The surface this binder covers is a patchwork of short helices and loops. A small greasy patch of alanine, leucine, proline and isoleucine lies among charged and polar side chains, and a proline-containing tail runs alongside. It belongs to the beta-lactamase hydrolase-like protein phosphatase-like domain-containing protein of Oleiagrimonas soli.

Target sequence: MAVLWPFGAMSASSPSLEDIAHLSQPAPHRMASGAIDAKDLSLLKQAGIGMVINLRTDRETPDFDEAAAVRDAGMAYRHLPIDGASGLTRAHVERLDVLLRQAGDTPTLVHCASSNRVGAMIALRAFWLQHRSAADALAEGRRWGLRSLEPIVREHLGLPVEAPHRDAP

Starting minibinder, 64 residues: SLEGMTPSEKRYYFPYEAVQEKRRLPDTAENRERLFRKYRAEIEAVGPDDAPDAIAALALLLSR

Here is the predicted structure of the unmutated complex.
Amino acid sequence: MAVLWPFGAMSASSPSLEDIAHLSQPAPHRMASGAIDAKDLSLLKQAGIGMVINLRTDRETPDFDEAAAVRDAGMAYRHLPIDGASGLTRAHVERLDVLLRQAGDTPTLVHCASSNRVGAMIALRAFWLQHRSAADALAEGRRWGLRSLEPIVREHLGLPVEAPHRDAP
Amino acid sequence: SLEGMTPSEKRYYFPYEAVQEKRRLPDTAENRERLFRKYRAEIEAVGPDDAPDAIAALALLLSR
């Protein structure tokens, strides 16, 4: 029943979507990415996206009215500005949880500039609100794009700040 | 060593390394500021992708 983003289709058959930095599908009905612009929106709609949740602040996009553009493309728009690492608060995580629960099975893109804040917020949601273990929460955040914000997320999870773990070659 | 790290791994590495160096120094505002400038420059040298997030993490970690 879910509208799926098959990874192979995005990389092979949809070149304009490949231009979206850090695009991934970490869960059914959920995409994560970095920055999007006006040229991406019709392609997102055609691919089945019905809602966009933007975590960027207005300061990051002074010349782009993303809300108007997303709505003109026929998708719902939600704005939850997260201002860097200090914006990783319980209140903001609770707000994201509400937005995702309201989205239900609607295919939804959650994005910021590089998917890093997306991954961080999802890790904290998993830990604080879904009561998952710190290890599971961190793994979930990484699936959604958590990278350079991981040291701060680790502190919120009660984990030590550790040297970057290198995956096998 | 930084050899073989991806840009993303380097941007994680520099806030981690800043914390390690901070622990080896007196905890003064001067040292916090010096470490911030040093490691911000390193993060920026990796490239612009997600650099603001890494710099924000650096600032918060050094403020502890």

Nothing here is measured in a lab: the structures and the effects of edits are all computer predictions.

At the start, the binder's first helix lays Tyr12, Tyr13 and Tyr16 against the target's tail, from Val161 to Pro164. Its third helix covers the target's Ala85 and Ile152, with salt bridges to the target's Arg117 and Glu155. A script chooses the edits, and each variant is built on, and compared with, the best design so far.

Q: If Asp50 to Tyr were the only difference from the starting design, would binding remain the same?

A: No, it is predicted to decrease. Asp50, in a binder loop, forms a salt bridge with the target's Arg147. With tyrosine, the binder has no reliable modelled position, plausibly because a bulky neutral ring cannot replace that charge pairing. Asp50 stays.

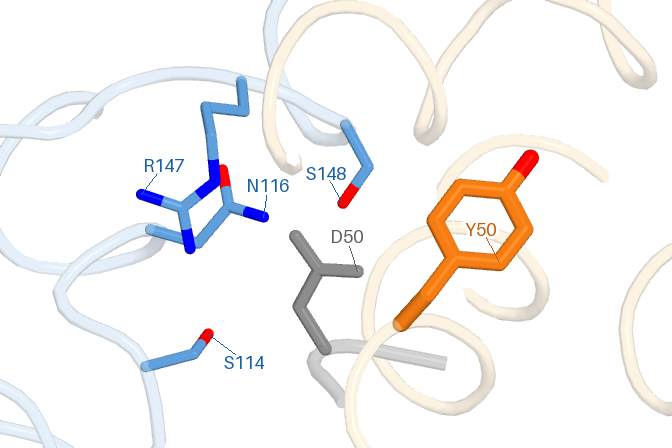
Asp50 to Tyr is overlaid on the earlier pose, with the old side chain gray, the new one orange, and the target's Ser114, Asn116, Arg147 and Ser148 blue. Only one of the repeated predictions is pictured each time, with dashes for its possible hydrogen bonds; the description keeps to bonds found in a majority of the models.

Q: What is the impact of Tyr16 to Glu, Asp27 to Lys and Ala54 to Val on binding strength?

A: Predicted strength decreases, and the variant cannot be placed with confidence. Tyr16 rests on the target's Val161, Glu162 and Ala163, whereas Ala54 only grazes the target's Ser148 and loop residue Asp27 makes no lasting contact. Trading a ring for a negative charge near the target's Glu162 is a likely cost, though it is not tested alone.

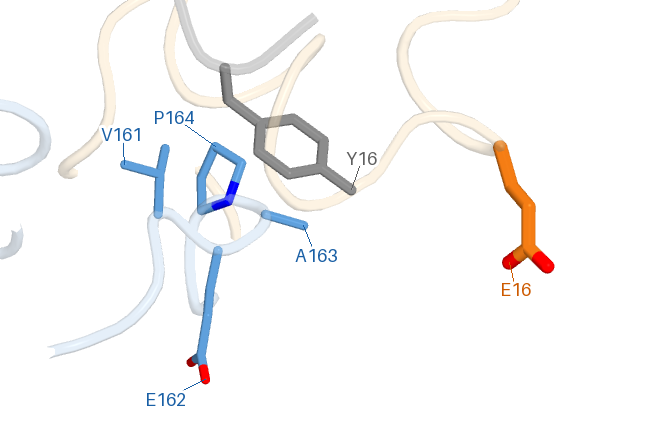
Tyr16 to Glu is overlaid on the earlier pose beside the target's Val161 through Pro164.

Q: If Met5 to Tyr were made, would binding suffer?

A: No, predicted binding improves greatly. Met5, in the binder's opening loop, has no stable partner, but tyrosine lies against the target's Arg166 and hydrogen bonds to it. A flat ring with a polar tip suits arginine, which probably explains the gain. Nearby, binder Tyr12 and Tyr16 both gain hydrogen bonds to the target's Glu150. The edit is carried forward.

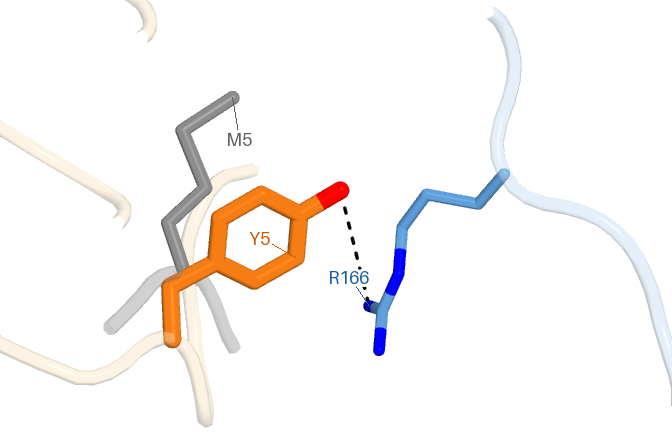
Met5 to Tyr is shown with the target's Arg166.

Q: Do Tyr13 to Phe, Leu61 to Phe and Arg64 to Thr render the binder less effective?

A: Yes, it is predicted to be less effective. The binder shifts, and Phe13 touches more of the tail, but Phe61 trades the target's Pro151 and Ile152 for Val161. Thr64, at the binder's end, loses the salt bridge to the target's Glu155, and both hydrogen bonds to the target's Glu150 disappear. Those losses seem to outweigh the added packing.

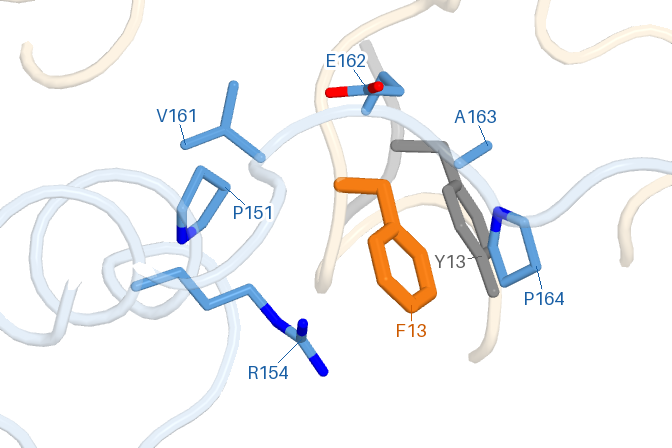
Tyr13 to Phe is shown near the target's Arg154 and Glu162 through Pro164, with the old binder overlaid on the new pose.

Q: Could you tell me whether Arg23 to Pro, Leu60 to Ile and Leu61 to Tyr improve affinity?

A: No, predicted affinity drops sharply, with no dependable pose. Both leucines cover the target's Ile152, so reshaping them may spoil a greasy fit. Arg23 hardly reaches the target, but proline could distort the first helix, where it sits.

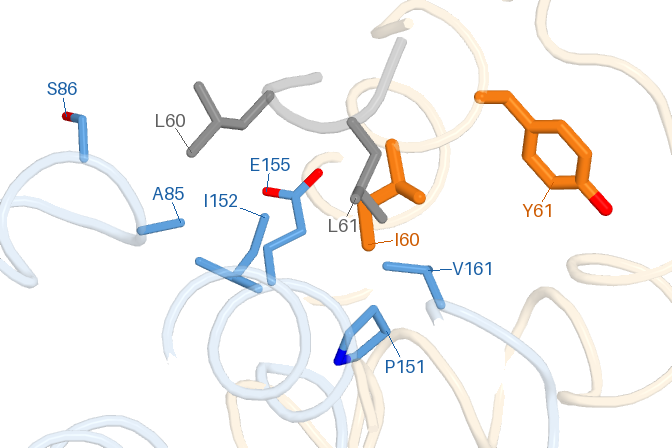
Leu60 to Ile and Leu61 to Tyr are overlaid on the earlier pose near the target's Ala85, Pro151 and Ile152.

Q: What verdict would you give Asp50 to Glu, Asp53 to Tyr and Ala56 to Arg?

A: Strongly unfavourable: modelled binding falls, and the placement becomes uncertain. In the best design so far, Asp50 hydrogen bonds to the target's Asn116 and Ser148. On the third helix, Asp53 pairs with the target's Arg117, and Ala56 brushes its Gly84 and Ala85. All three replacements are larger and one removes a salt bridge, so crowding and lost charge are both suspects.

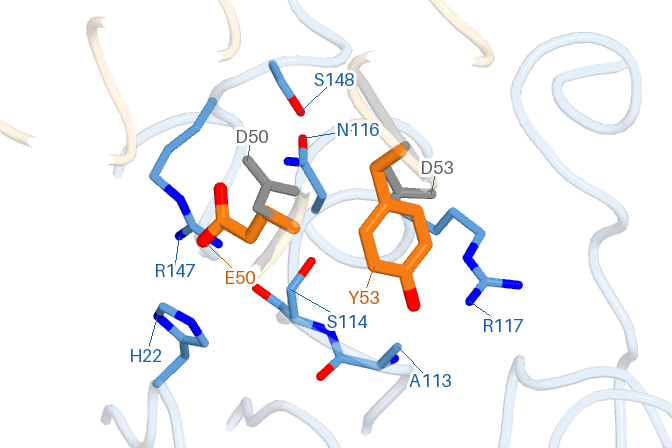
Asp53 to Tyr and Asp50 to Glu are overlaid on the earlier pose near the target's Asn116, Arg117 and Ser148.

Q: If Tyr12 to Trp were the only change, would binding remain the same?

A: No, it is predicted to decrease greatly. Tryptophan keeps the packing against the target's Arg147, Glu150 and Pro164 and reaches Ser148, but neither it nor binder Tyr16 now hydrogen bonds to Glu150. The backbone of binder Ala54 also loses its bond to the target's Ser148. In this setting, the larger ring seems to cost useful polar contacts.

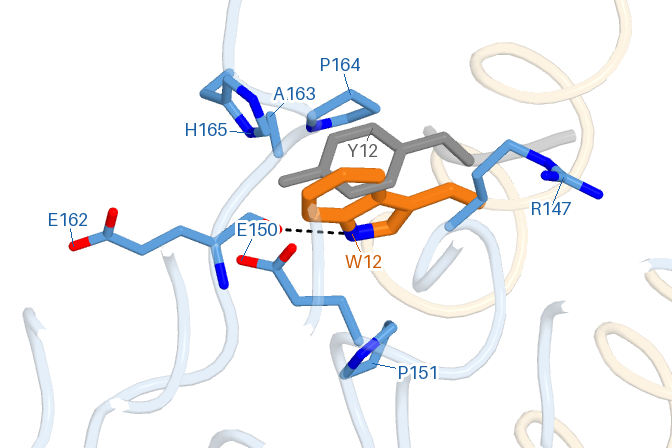
Tyr12 to Trp is shown with the target's Arg147, Glu150, Pro151 and Pro164.

Q: How do Tyr5 to Met, Tyr12 to Trp and Ser63 to Arg affect binding strength?

A: Computed strength falls steeply, and no trustworthy pose emerges. The variant removes the tyrosines that hydrogen bond to the target's Arg166 and Glu150, which may be explanation enough. Ser63, on the third helix, has no regular contact to lose.

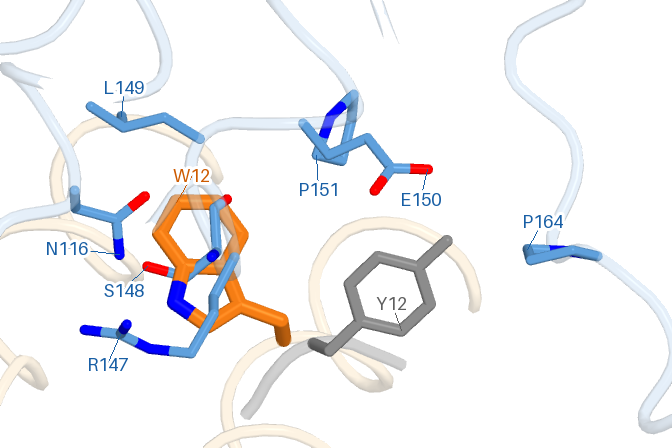
Tyr12 to Trp is overlaid on the earlier pose near the target's Arg147, Glu150 and Pro164.

Q: Would binding suffer with Tyr12 to Trp, Pro15 to Gln and Ala56 to Ser?

A: No, it is predicted to improve. Trp12 now lies against the target's Glu150, Pro151, Ala163 and Pro164 and hydrogen bonds to the backbone of Glu162. Where Pro15 and Ala56 only skim the surface, Gln15 bonds to the backbone of the target's Ser148, and Ser56 to that of its Ala85. Removing proline may also relax the first helix.

Since Trp12 alone does badly, one or both companion edits apparently make the difference. All three are carried forward.

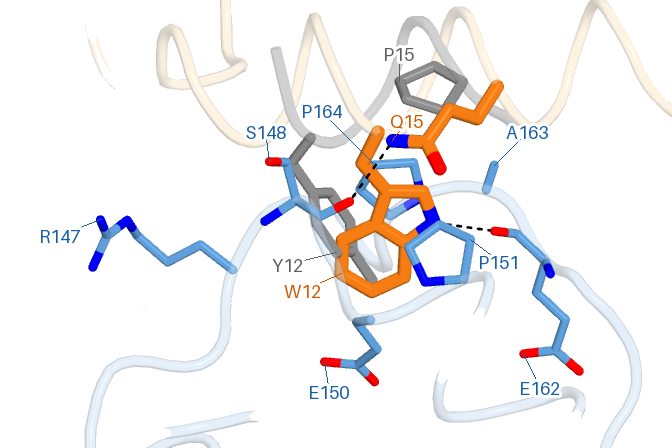
Tyr12 to Trp and Pro15 to Gln are shown with the target's Ser148, Pro151, Glu162 and Pro164.

Q: Does Glu9 to Met make the binder less effective?

A: No, it is predicted to be about equally effective. Glu9, on the first helix, leans on the target's Pro164. Methionine does the same and also reaches the target's Arg166, so the negative charge seems dispensable. With no clear gain, Glu9 stays.

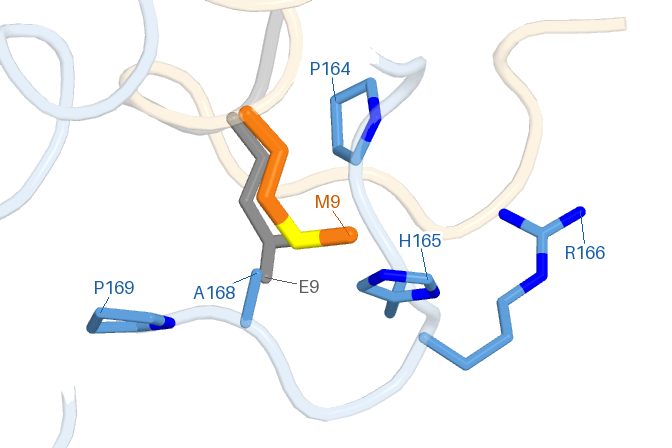
Glu9 to Met is shown with the target's Pro164, His165 and Arg166.

Q: Could you say whether Tyr5 to Met, Thr6 to Trp and Asp53 to Glu improve affinity?

A: No, expected affinity drops a long way. Met5 loses the hydrogen bond that Tyr5 now makes to the backbone of the target's Pro164. Glu53 keeps the salt bridge to the target's Arg117 but loses the bond to its Asn116, and binder Asp49 lets go of the target's His22. Loop position 6 has no firm contact either way, which points toward the other two edits.

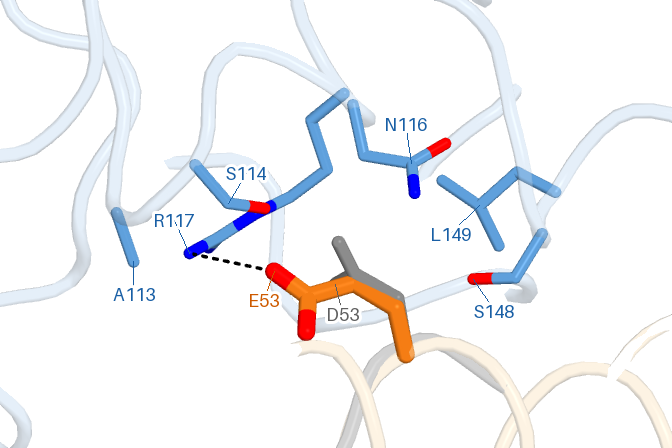
Asp53 to Glu is shown with the target's Asn116, Arg117 and Leu149.

Q: What is the verdict on Gln15 to Met, Asp53 to Gln and Ser56 to Ile?

A: Very unfavourable: predicted binding goes down, leaving no credible pose. Methionine and isoleucine side chains cannot hydrogen bond to the target's backbone at Ser148 and Ala85, and glutamine offers no charge to its Arg117. Any of these losses could contribute.

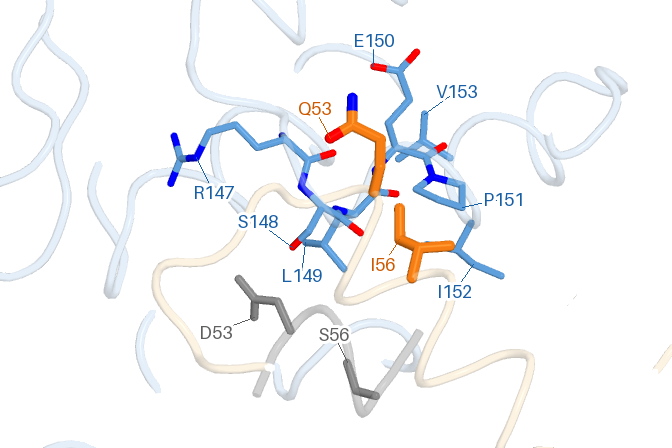
Asp53 to Gln and Ser56 to Ile are overlaid on the earlier pose with the target's Arg147 through Val153.

Q: With Ala57 to Lys as the only difference, would binding remain the same?

A: No, it is predicted to fall sharply, and the binder's position becomes unclear. Ala57, on the third helix, sits against the target's Ile152. A long, charged lysine probably finds neither room nor a partner in a spot that suits a methyl group.

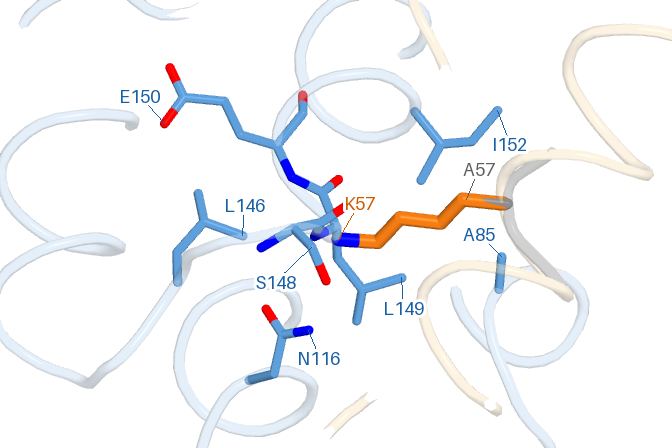
Ala57 to Lys is overlaid on the earlier pose near the target's Ala85, Leu149 and Ile152.

Q: What does Glu9 to Val do to binding strength?

A: Predicted strength decreases greatly. Valine still touches the target's Pro164 and adds Ala168, but binder Tyr5 loses its packing on Pro164, and Trp12 its packing on the target's Ala163. These modest changes hardly explain so large a drop. Unlike glutamate and methionine, valine branches next to the backbone, which may unsettle the helix.

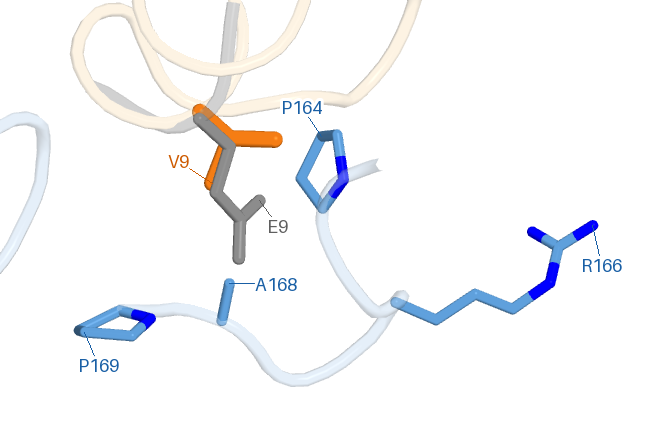
Glu9 to Val is shown with the target's Pro164, Arg166, Ala168 and Pro169.

Q: If Glu9 to Ala, Ser56 to Thr and Arg64 to Gln were made, would binding suffer?

A: Yes, modelled binding suffers. Ala9 and Thr56 preserve their predecessors' contacts, but Gln64 gives up the salt bridge to the target's Glu155, and binder Asp53 loses its bond to the target's Asn116. New hydrogen bonds elsewhere apparently fail to compensate.

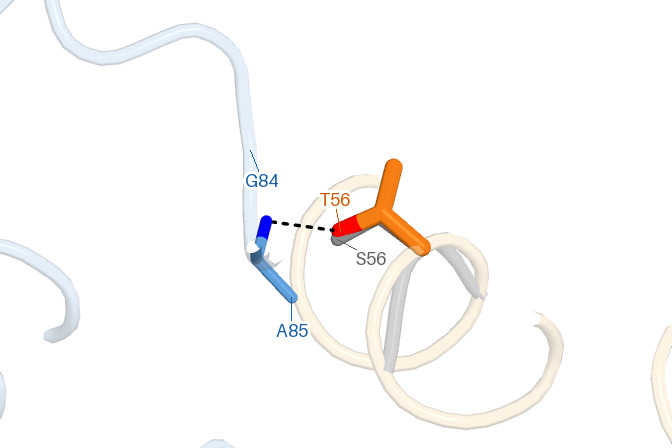
Ser56 to Thr is shown with the target's Gly84 and Ala85.

Q: Do Tyr5 to Phe, Glu9 to Gln and Ser56 to Ala leave the binder less effective?

A: Yes, it is predicted to bind less well. Two hydroxyl groups go, and with them the hydrogen bonds to the target's backbone at Pro164 and Ala85. Phe5 keeps the ring packing and Gln9 adds a bond to the backbone of the target's His165, so the drop suggests that at least one hydroxyl matters.

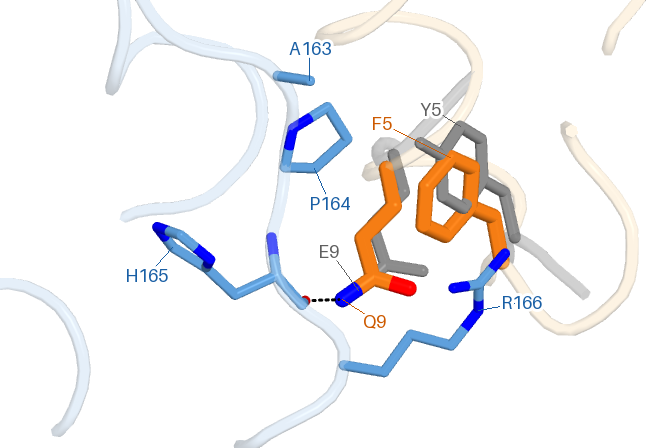
Tyr5 to Phe and Glu9 to Gln are shown with the target's Ala163 through Arg166.

Q: Can you tell me whether Tyr5 to Gln, Tyr13 to Phe and Asp53 to Glu improve affinity?

A: No, computed affinity drops steeply. Phe13 still rests on the target's Pro164, but Gln5 has no lasting hold on the tail. Glu53 again keeps its salt bridge while losing the hydrogen bond to the target's Asn116, perhaps because it is one carbon too long.

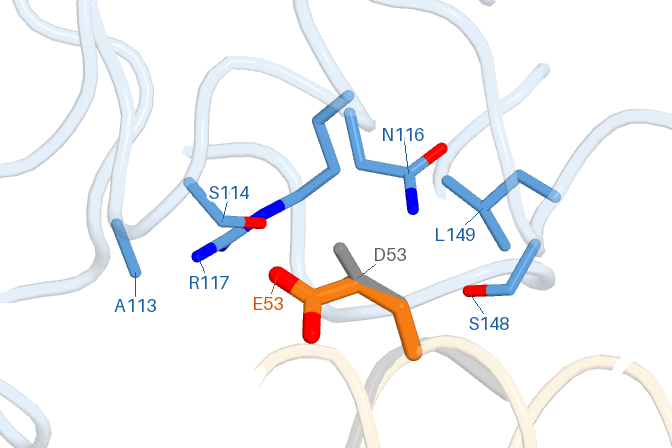
Asp53 to Glu is shown with the target's Ser114, Asn116, Arg117 and Leu149.

Q: How would you judge Tyr5 to Met, Gln15 to Met and Ser56 to Ala?

A: Highly unfavourable, with predicted binding far lower. Each edit removes a hydrogen bond to the target's backbone, at Pro164, Ser148 and Ala85 respectively. Met15 still lies against the target's Ser148 and Pro151, but Met5 and Ala56 make only glancing contact. The remaining packing seems a poor substitute.

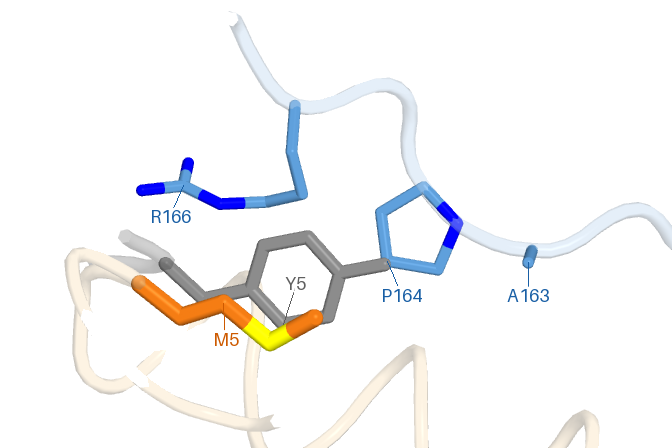
Tyr5 to Met is shown with the target's Ala163, Pro164 and Arg166.

Q: If Thr6 to Ser, Asp50 to Met and Arg64 to Lys were the only differences, would binding remain the same?

A: No, it is predicted to decrease greatly. Met50 touches the target's Ser114 but loses the hydrogen bonds to its Asn116 and Ser148. Lys64, although positive, does not keep the salt bridge to the target's Glu155, and binder Ser56 loses its packing. Position 6 still has no stable contact, so the other edits are likelier causes.

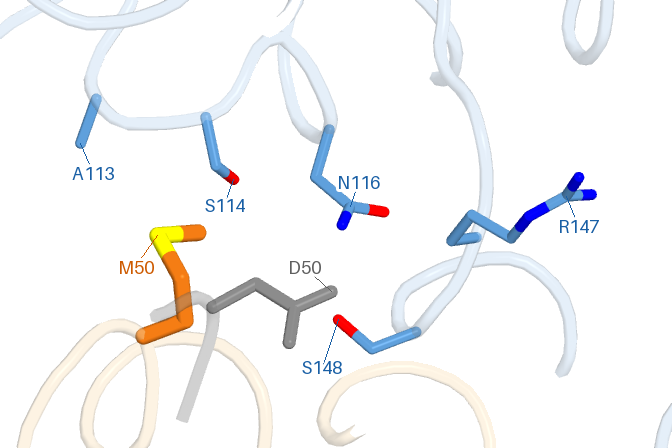
Asp50 to Met is shown with the target's Ser114, Asn116 and Ser148.

The best design overall carries Met5 to Tyr, Tyr12 to Trp, Pro15 to Gln and Ala56 to Ser. It is predicted to bind far better than the start, with a confidently modelled interface.

Final sequence: SLEGYTPSEKRWYFQYEAVQEKRRLPDTAENRERLFRKYRAEIEAVGPDDAPDAISALALLLSR

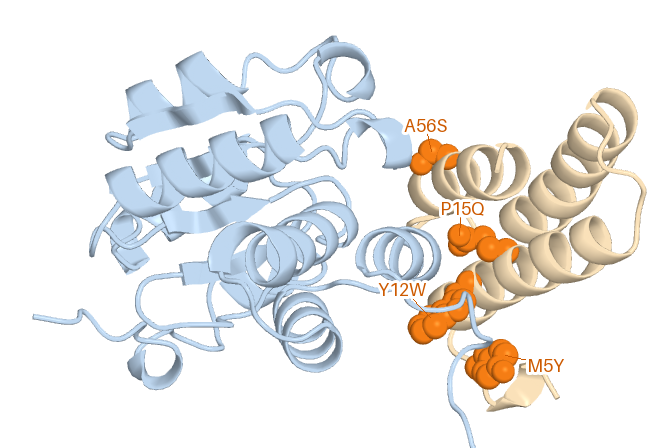
The final complex shows the target in pale blue and the binder in pale orange, with side chains that differ from the start as orange spheres.

Along the target's tail, the predictions favour aromatic side chains that can also hydrogen bond. Binder Tyr5 has the clearest support, since it helps as a single edit, while Tyr13 and Tyr16 supply packing. Trp12 is favoured only in company with Gln15 and Ser56, and all three bond to the target's backbone. Binder position 9 accepts glutamate or methionine, but valine is disfavoured.

Elsewhere, the predictions favour a nonpolar centre with charged ends. The binder's small Ala57, with Leu60 and Leu61, covers the target's Ile152. On one side, its short acidic Asp50 and Asp53 meet the target's Asn116, Arg117 and Ser148, and on the other, its Arg64 pairs with the target's Glu155. Single edits argue against tyrosine at binder position 50 and lysine at 57. Combined edits suggest, less directly, avoiding replacements for Asp53 or Arg64, and side chains at 5, 15 and 56 that give up their hydrogen bonds to the target's backbone.